# Designing a minibinder for an actinomycete HIT domain-containing protein

This site sets a mixed chemical problem. Oily and aromatic side chains lie beside an acid and two bases, and a glycine-rich loop offers mostly bare backbone. A binder has to cover the greasy surface, pair with the charges and satisfy the exposed polar groups, all from one small fold.

The target is a HIT domain-containing protein from Actinomycetes, and the binder is a 93-residue minibinder. Structures and outcomes alike are computed, by modelling each interface and scoring its predicted binding; nothing here is measured.

Target sequence: MSAACTFCRIVAGDAPAQVMARWQDAIAIVPLSPVTEGHVLVIPTVHVVDATEDPRVAGVVMQCAAEYAASVGGALNLITSKGREATQTVFHLHIHVVPRAAADGLPLPWTPQQEQRTA

Starting binder sequence: RYTVLERDFTNDDGDVLRVTFVRRLDDDDEDAPVEVELYLIRDGEERDVTPEGPLIITLRELRRLFRFGDRAFRRFFRRYRPYFRPYRPIVER

Folding the sequences together gives this model.
């Protein structure tokens, strides 16, 4: 929530990141360990822990993520998580933009069920 | 009405060239124009160094760049090297 937050430091220019887009209220950055080519995180300039702390901030960030996604095109997922059980490890709201391609090997929560049906 | 995507390039001297891609949000035609602009970032200051003959690419090209990462960007930079080579750094006044 403070100077200890890595995303806050990136937003303030106090830590490096590869920025791929900027809005007044958000930036899109390349994560340290992208899961696929074109994977970015869209993060608000204000510090909120997740999408539920301030739904108005979440709405603005999702709009920015959607604008970014529309510009890059193709199939993709927009994903945000709340809490450690949902795999959140940085407690500053971020929306993953994850480009998808056929047979790219990236699972979703329902991937095991879908694989069972097509078997 | 417009969105701006960007990518930074650095050289051996530590200069940062910010390449921006400006497109209309309401035009999703694959052949829609995307304006390319250049900014020199030095000491926290951003200066417009876009050459007089601006580069216009298609939305299709923009999408390829942002979906396929560094390899696509390196190819783009080389393909349009004459455009990037003649940009002039702002001369001291």
């Amino acid at each position: 929530m403070s100077a200890a937050c890595t995303f806050c430091r990136i937003v303030a220019g106090d830590a490096p990141a590869q920025v791929m887009a900027r809005w007044q209220d958000a930036i899109a950055i390349v994560p340290l360990s992208p899961v696929t080519e074109g994977h970015v995180l869209v993060i608000p300039t204000v510090h909120v822990v997740d999408a539920t702390e301030d739904p108005r901030v979440a709405g603005v960030v999702m709009q920015c993520a959607a604008e970014y996604a529309a510009s890059v095109g193709g199939a993709l997922n927009l994903i945000t998580s709340k809490g450690r059980e949902a795999t959140q490890t940085v407690f500053h709201l971020h929306i993953h933009v994850v480009p998808r391609a056929a047979a790219d090997g990236l699972p979703l929560p329902w991937t095991p069920q879908q694989e069972q049906r097509t078997a | 009405r417009y969105t701006v995507l960007e990518r930074d390039f650095t050289n051996d001297d530590g200069d940062v060239l910010r390449v921006t891609f400006v497109r209309r949000l309401d035009d999703d035609d694959e052949d829609a124009p995307v304006e390319v602009e250049l900014y020199l970032i030095r000491d926290g200051e951003e200066r417009d160094v876009t050459p007089e003959g601006p580069l216009i690419i298609t939305l299709r090209e923009l999408r390829r760049l942002f979906r396929f990462g560094d390899r696509a960007f390196r190819r783009f930079f080389r393909r349009y090297r004459p455009y990037f080579r003649p940009y002039r750094p702002i001369v001291e006044r």

## The site and the starting interface

The target presents a strand from Met20 to Trp23, a helical face that includes Glu67, Tyr68, Ala70, Ser71 and Val72, and a loop at Gly73, Gly74 and Ala75, with Pro99 and Arg100 close by.

The binder answers with two strands and a helix. On its first strand, Leu5 lies against target Tyr68 and Ser71. Next to it, Glu6 forms a salt bridge with target Arg22 and a backbone-to-backbone hydrogen bond with target Met20. On the second strand, Arg23 hydrogen-bonds to target Ser71. From the first helix, Arg63 and Arg67 reach the target's backbone, while Phe66 covers target Met20 and Val72. Every change below is made in the binder, and each candidate is compared with the running best.

## Strand 1 and the first helix

The first candidate changes valine 4 to arginine, valine 22 to glutamate and phenylalanine 68 to tyrosine. Val4 only grazes target Ala21 and Arg22, Val22 has no steady contact, and Phe68 lightly touches target Glu37. This candidate is a better predicted binder than the start and becomes the running best. The new side chains touch no more than the old ones did, though binder Arg67 now also rests against target Pro99. The contacts do not explain the gain, and the three changes cannot be separated.

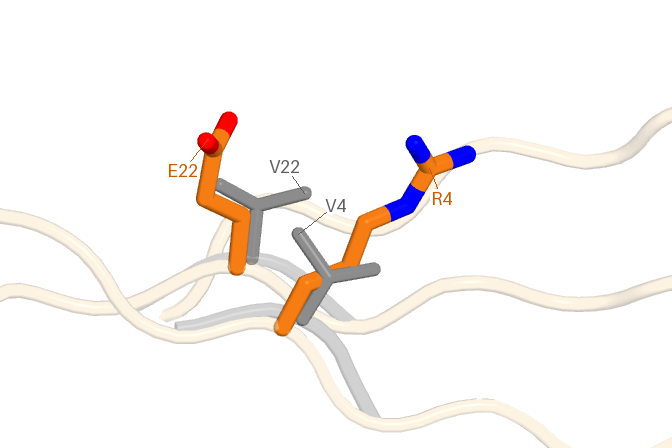
Valine 4 to arginine and valine 22 to glutamate, old side chains gray and new ones orange, with no target residue (blue) close enough to be drawn. Dashes in these pictures mark polar contacts in a single prediction; the text counts only contacts that most of the models share.

Next come glutamate 6 to proline, arginine 7 to valine and arginine 67 to histidine. Glu6 holds target Arg22 and Met20, Arg7 hydrogen-bonds to target Gln18 and lies against Met20, and Arg67 hydrogen-bonds to the backbone of target Gly73, Ala75 and Arg100. The set is predicted to be strongly deleterious, so the running best stands. The model finds no placement it can trust, so the new contacts are unknown. One plausible factor is that proline brings no charge to pair with target Arg22, but the three changes share the blame.

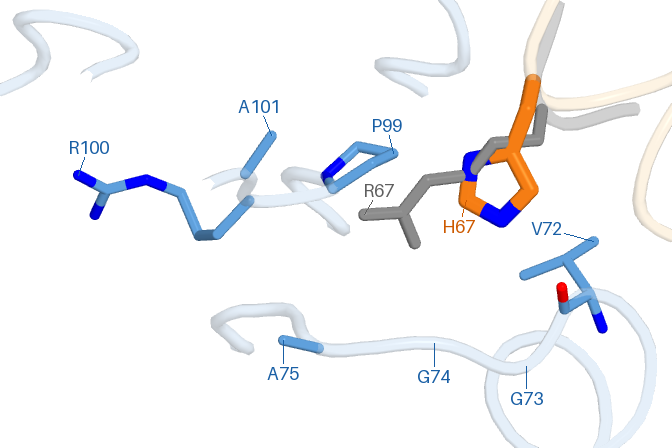
Arginine 67 to histidine, with the variant laid onto the earlier design's pose, near target Val72, Gly73, Gly74, Ala75, Pro99, Arg100 and Ala101.

Another candidate changes glutamate 6 to tyrosine, phenylalanine 66 to methionine and isoleucine 90 to valine. Glu6 has the contacts just described, Phe66 covers target Met20 and Val72, and Ile90 only brushes target Pro16. It ranks far worse and is set aside. Again the modelled interface is too uncertain to read. Tyrosine is neutral where glutamate is negative, which may cost the pairing with target Arg22, yet this set alone cannot show which change matters.

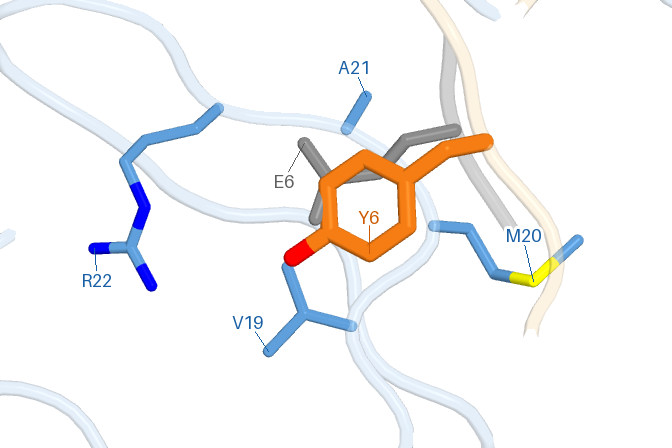
Glutamate 6 to tyrosine beside target Val19, Met20, Ala21 and Arg22.

Attention moves to threonine 3 to glutamate, leucine 59 to tyrosine and tyrosine 68 to histidine. Thr3 lightly touches target Trp23, Glu67 and Ser71, Leu59 grazes Ser71, and Tyr68 grazes Glu37. In silico the candidate underperforms the running best by a wide margin and is not kept. No dependable pose emerges. A glutamate at position 3 would put a negative charge near target Glu67, and that repulsion may contribute, although the other two changes could matter as much.

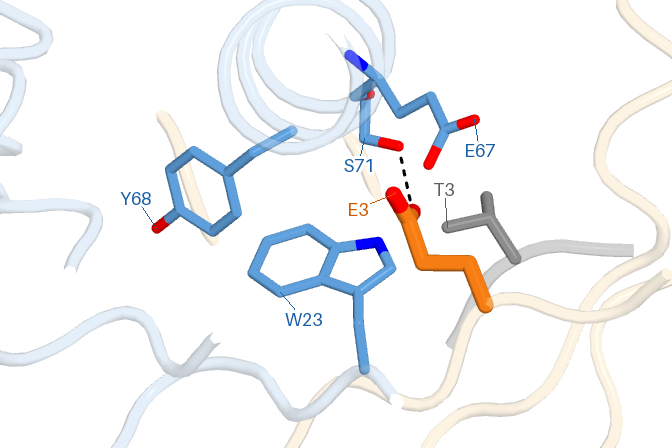
Threonine 3 to glutamate near target Trp23, Glu67, Tyr68 and Ser71.

The following candidate combines arginine 7 to histidine, leucine 59 to lysine and phenylalanine 73 to tyrosine. Arg7 contacts target Gln18 and Met20, Leu59 grazes target Ser71, and Phe73 has no steady target contact. The prediction is much poorer binding, and the running best is unchanged. The model cannot place this interface with confidence either. Histidine is shorter than arginine and may not cover the same surface, but the result belongs to the whole set.

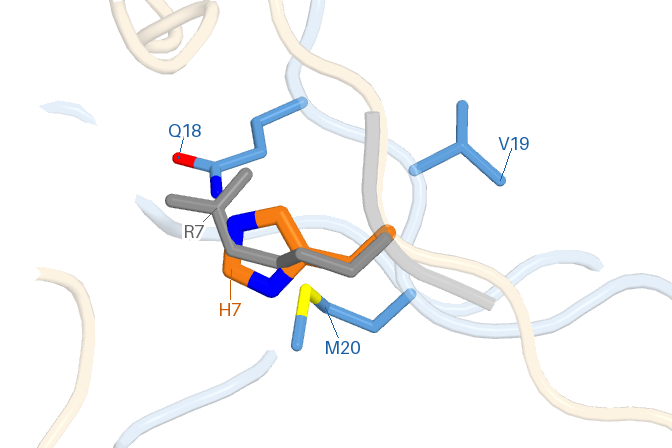
Arginine 7 to histidine near target Gln18, Val19 and Met20.

## Loops and the edge near Pro16

Here leucine 25 becomes tyrosine, tyrosine 68 becomes phenylalanine and glycine 69 becomes lysine. Leu25 lies against target Glu67, while Tyr68 and Gly69 each touch target Glu37 only lightly. The candidate is a poorer predicted binder, though this time the pose is readable, and it is not carried forward. Tyr25 still covers Glu67, Lys69 settles against the oppositely charged Glu37, and binder Thr3 gains contacts with target Trp23 and Glu67. Elsewhere, Glu6 no longer rests against Met20, and Arg7 and Arg67 each lose a hydrogen bond. Those losses may outweigh the gains, but no single change can be held responsible.

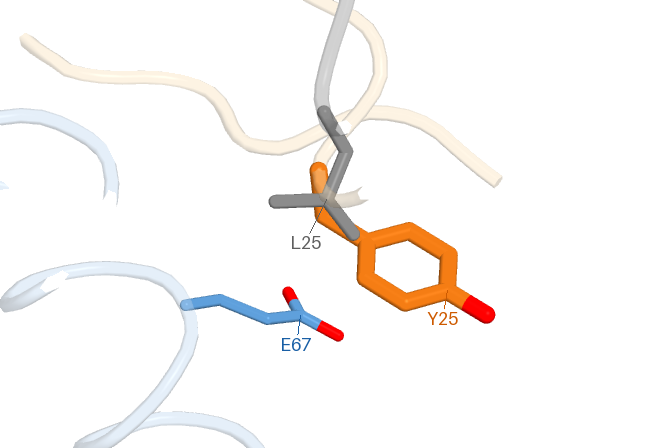
Leucine 25 to tyrosine beside target Glu67.

Lysine 69 returns in new company: arginine 4 to serine, arginine 7 to leucine and glycine 69 to lysine. Arg4 grazes target Ala21 and Arg22, Arg7 works against Gln18 and Met20, and Gly69 barely reaches Glu37. This combination ranks far worse, leaving the running best in place. Its modelled arrangement is not reliable. Leucine cannot replace arginine's charge or its polar contact with Gln18, which may be part of the problem, but the set does not isolate it.

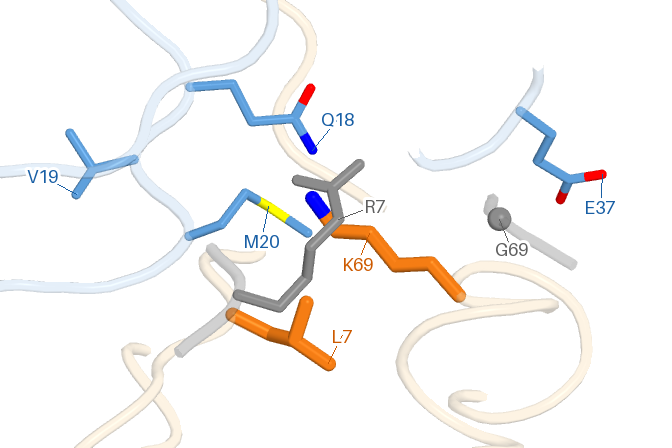
Arginine 7 to leucine and glycine 69 to lysine, near target Gln18, Val19, Met20 and Glu37.

A further candidate has arginine 4 to lysine, tyrosine 87 to asparagine and proline 89 to glutamate. Arg4 has only its light touch on Ala21 and Arg22, Tyr87 skims target Pro16, Ala17 and Gln18, and Pro89 rests on Pro16 and Ala17. It is predicted to bind worse, and the running best holds. Lys4 keeps only a faint contact with Ala21, while Asn87 and Glu89 lose steady contact with the target altogether. Losing the aromatic surface of Tyr87 may contribute, though three changes are entangled.

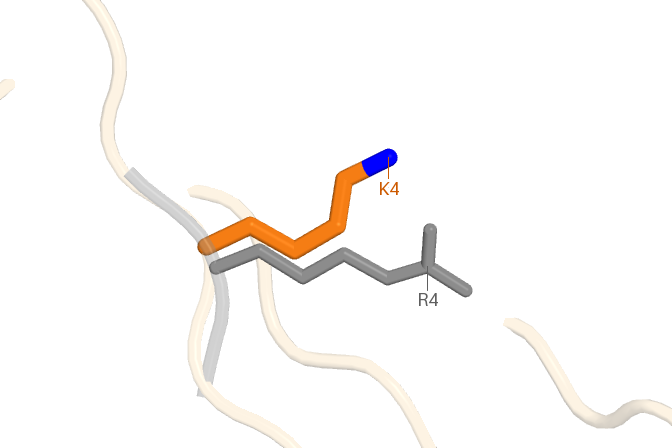
Arginine 4 to lysine, with no target residue close enough to be drawn.

## Glu6 and target Arg22

Now glutamate 6 to tyrosine is tried alone. The glutamate rests against target Val19, Met20 and Arg22, shares a backbone-to-backbone hydrogen bond with Met20 and forms a salt bridge with Arg22. By itself, the change is predicted to be strongly deleterious, and the glutamate stays. Tyr6 keeps the backbone hydrogen bond and even makes a new one to Arg22, but the salt bridge and the contact with Met20's side chain are gone. The likeliest reason is that a neutral hydroxyl does not make up for a full negative charge facing Arg22.

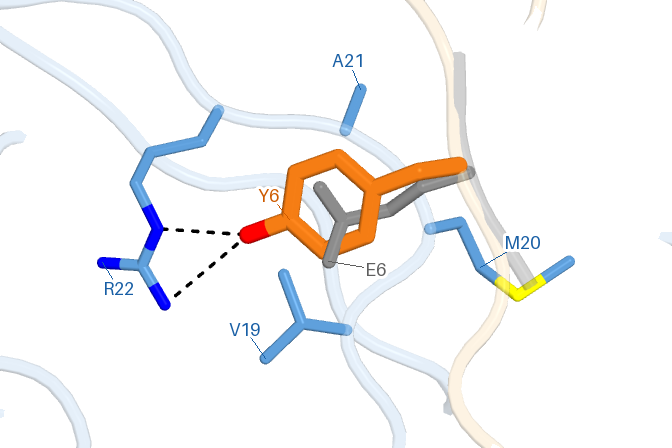
Glutamate 6 to tyrosine, tried alone, beside target Val19, Met20, Ala21 and Arg22.

Position 6 is changed again, with glutamate 6 to histidine, arginine 63 to tyrosine and proline 89 to phenylalanine. Besides the contacts of Glu6, this alters Arg63, which hydrogen-bonds to the backbone of target Ala70 and Ser71, and Pro89, which rests on Pro16 and Ala17. The set ranks far below the running best, which is retained. There is no trustworthy pose to interpret. Histidine lacks glutamate's negative charge, which may weaken the pairing with Arg22, but the other changes are not excluded.

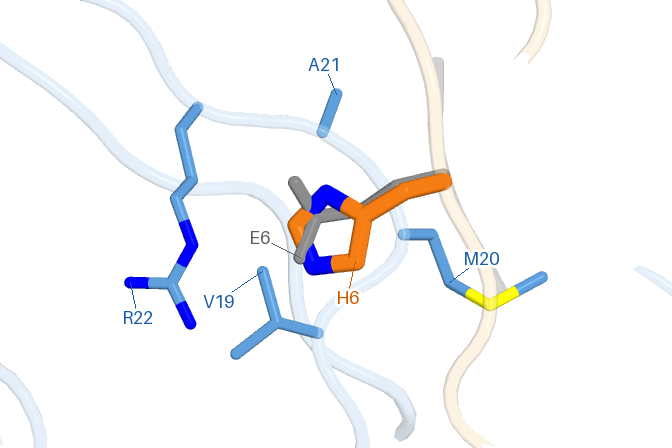
Glutamate 6 to histidine, with the variant laid onto the earlier design's pose, near target Val19, Met20, Ala21 and Arg22.

## The periphery

This candidate changes aspartate 28 to asparagine, arginine 75 to lysine and proline 89 to aspartate. Asp28 barely meets target Ala70, Arg75 has no steady contact, and Pro89 rests on target Pro16 and Ala17. The trio outperforms the running best in silico and replaces it. Asn28 keeps the same faint touch, Lys75 still contacts nothing steadily, and Asp89 gives up the proline's contacts. Binder Arg7 also loses its hydrogen bond to Gln18. Since contacts are lost rather than gained, they do not account for the improvement, and no one change can claim it.

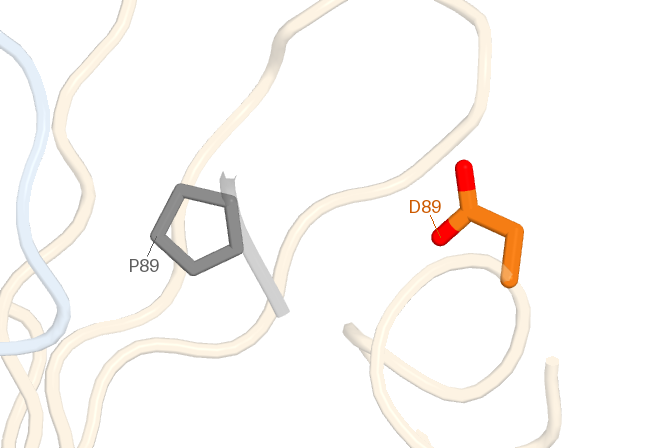
Proline 89 to aspartate, with the old binder laid onto the new pose and no target residue close enough to be drawn.

## Charged contacts on strand 1 and helix 1

Glutamate 6 to lysine comes with leucine 62 to alanine and tyrosine 68 to phenylalanine. Glu6 carries the salt bridge to target Arg22, Leu62 grazes Ser71, and Tyr68 grazes Glu37. The outcome is a far poorer predicted binder, and the running best remains. Lys6 now forms its backbone-to-backbone hydrogen bond with Arg22 instead of Met20, binder Asp8 takes up a salt bridge with Arg22, and binder Arg23 loses Ser71. Phe68 does rest more firmly on Glu37. Placing a positive lysine near a positive arginine probably disturbs this strand, though the companion changes may add to the damage.

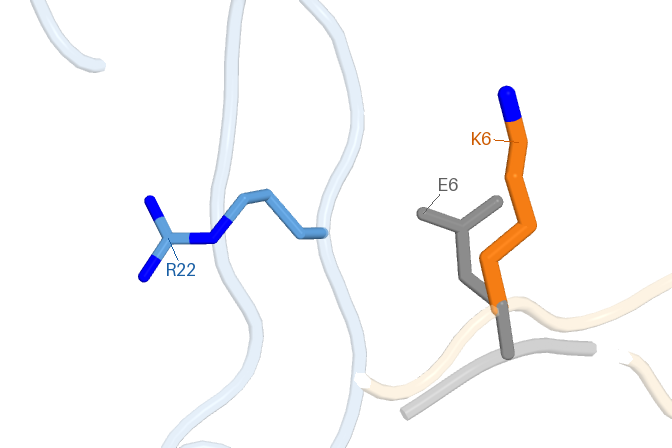
Glutamate 6 to lysine, with the old binder laid onto the new pose, near target Arg22.

Arginine 63 to lysine is a single change. Arg63 hydrogen-bonds to the backbone of target Ala70 and Ser71 and lies against Val72 and Gly73. Despite the conserved positive charge, this candidate is predicted to bind far worse, so arginine is kept. Lys63 still covers Val72 and Gly73 but makes neither hydrogen bond. Charge alone therefore seems insufficient here; arginine's larger polar group, able to form several hydrogen bonds, is the probable difference.

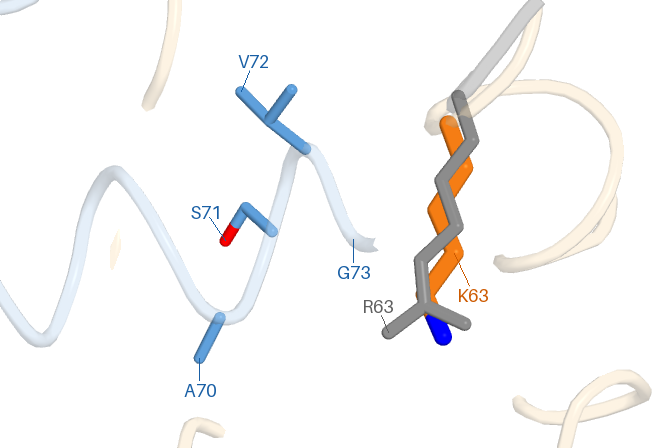
Arginine 63 to lysine near target Ala70, Ser71, Val72 and Gly73.

## Around target Glu67 and Ser71

One candidate joins arginine 18 to glycine, arginine 23 to histidine and leucine 59 to tryptophan. Arg18 sits near the like-charged target Arg22, Arg23 hydrogen-bonds to Ser71, and Leu59 only grazes Ser71. It ranks much worse, and none of it is adopted. Removing the like charge at position 18 does not rescue the set, whose pose is too uncertain to interpret. Histidine is shorter than arginine and may lose Ser71, but that remains a guess among three changes.

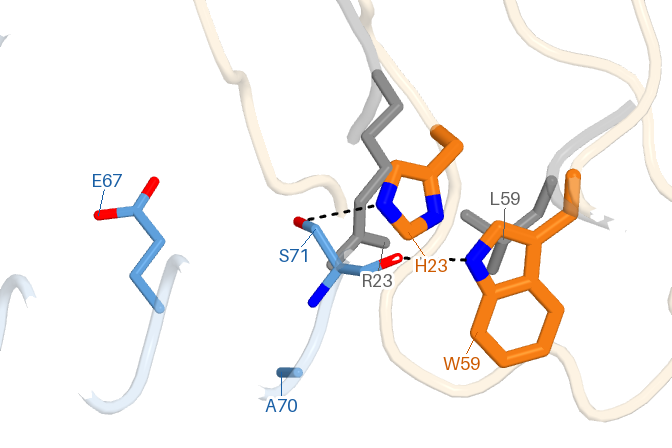
Arginine 23 to histidine and leucine 59 to tryptophan near target Glu67, Ala70 and Ser71.

Threonine 3 to isoleucine is tested alone. In the running best, Thr3 makes only slight contact with target Glu67 and Ser71. The change is predicted to be beneficial, and isoleucine 3 joins the running best. Ile3 rests firmly against Trp23 and Glu67. Arg7 stops covering Gln18, and Arg63 loses its hydrogen bond to the backbone of Ser71, yet the balance is favorable. A larger, greasier side chain probably suits the aromatic surface of Trp23 better than a small polar one.

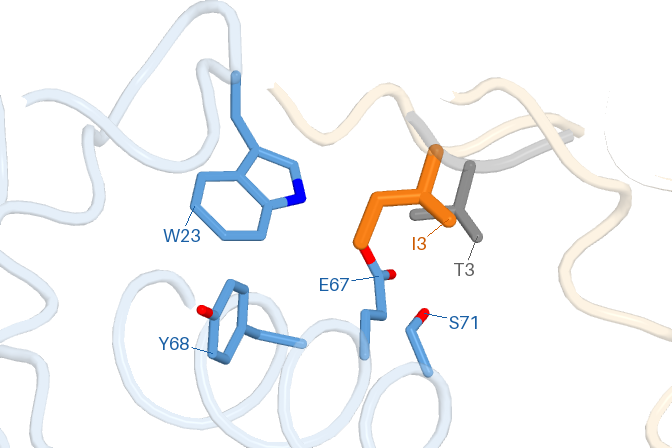
Threonine 3 to isoleucine near target Trp23, Glu67, Tyr68 and Ser71.

Valine 19 to isoleucine is also made singly, on the binder's second strand, where Val19 has no steady target contact. It is predicted to be neutral, and the running best keeps its valine. Ile19 has no steady contact either, which fits the lack of effect: one small oily residue replaces another away from the target.

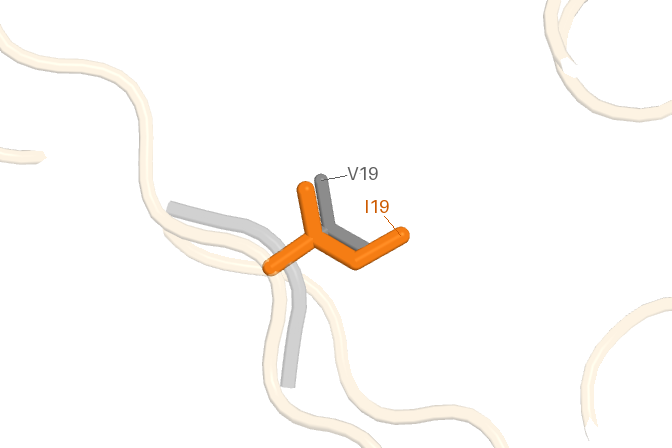
Valine 19 to isoleucine, with no target residue close enough to be drawn.

A triple candidate changes leucine 5 to glutamate, glutamate 6 to aspartate and arginine 67 to methionine. Leu5 covers target Tyr68 and Ser71, Glu6 pairs with Arg22, and Arg67 hydrogen-bonds to the backbone of Gly73, Ala75 and Arg100. Together they rank far worse, and the running best is untouched. The model offers no pose worth reading. Methionine cannot make arginine's side-chain hydrogen bonds, a likely loss, but the set does not show how much each position contributes.

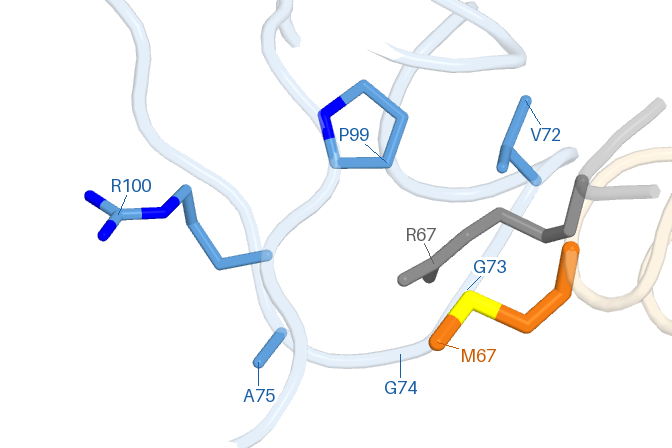
Arginine 67 to methionine near target Val72, Gly73, Gly74, Ala75, Pro99 and Arg100.

## The overall best design

The best design is the one reached with isoleucine 3. It also carries arginine 4, glutamate 22, asparagine 28, tyrosine 68, lysine 75 and aspartate 89. It is a far better predicted binder than the start, and its modelled interface is confident. Whether it binds in reality is unknown.

Final binder sequence: RYIRLERDFTNDDGDVLRVTFERRLDDNDEDAPVEVELYLIRDGEERDVTPEGPLIITLRELRRLFRYGDRAFRKFFRRYRPYFRPYRDIVER

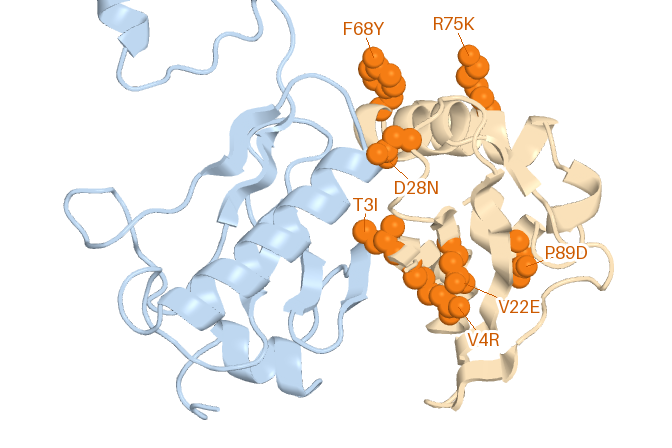
The whole final complex, target pale blue and binder pale orange, with the side chains that differ from the start shown as orange spheres.

## What this target wants from a binder

The predictions favor a negative side chain opposite target Arg22. Glutamate 6 fills that role; tyrosine fails there even alone, while proline, histidine, lysine and aspartate fail only in company, so their individual costs are less certain.

At the helix end and glycine-rich loop, they favor arginines that hydrogen-bond to exposed backbone. The case is clearest at position 63, where lysine alone is much worse. Arginine 67 has a similar role, but its replacements were never isolated.

Beside target Trp23 and Glu67, an oily residue at position 3 is favored over threonine. Leucine 5, against Tyr68 and Ser71, and phenylalanine 66, against Met20 and Val72, look like sensible greasy anchors, though only mixed sets tested them. Arginine 7 is similar: its replacements sit in poor sets, yet the design improves even as some of its contacts with Gln18 disappear.

At the periphery, contact is a weak guide. Aspartate 89 belongs to an improved set although it gives up proline's contacts, and lysine 69 reaches Glu37 in a set that ranks worse. The predictions favor keeping the charged pair at Arg22 and the arginine contacts with backbone, adding oily surface near Trp23, and avoiding a neutral or positive residue at position 6 or a lysine at position 63.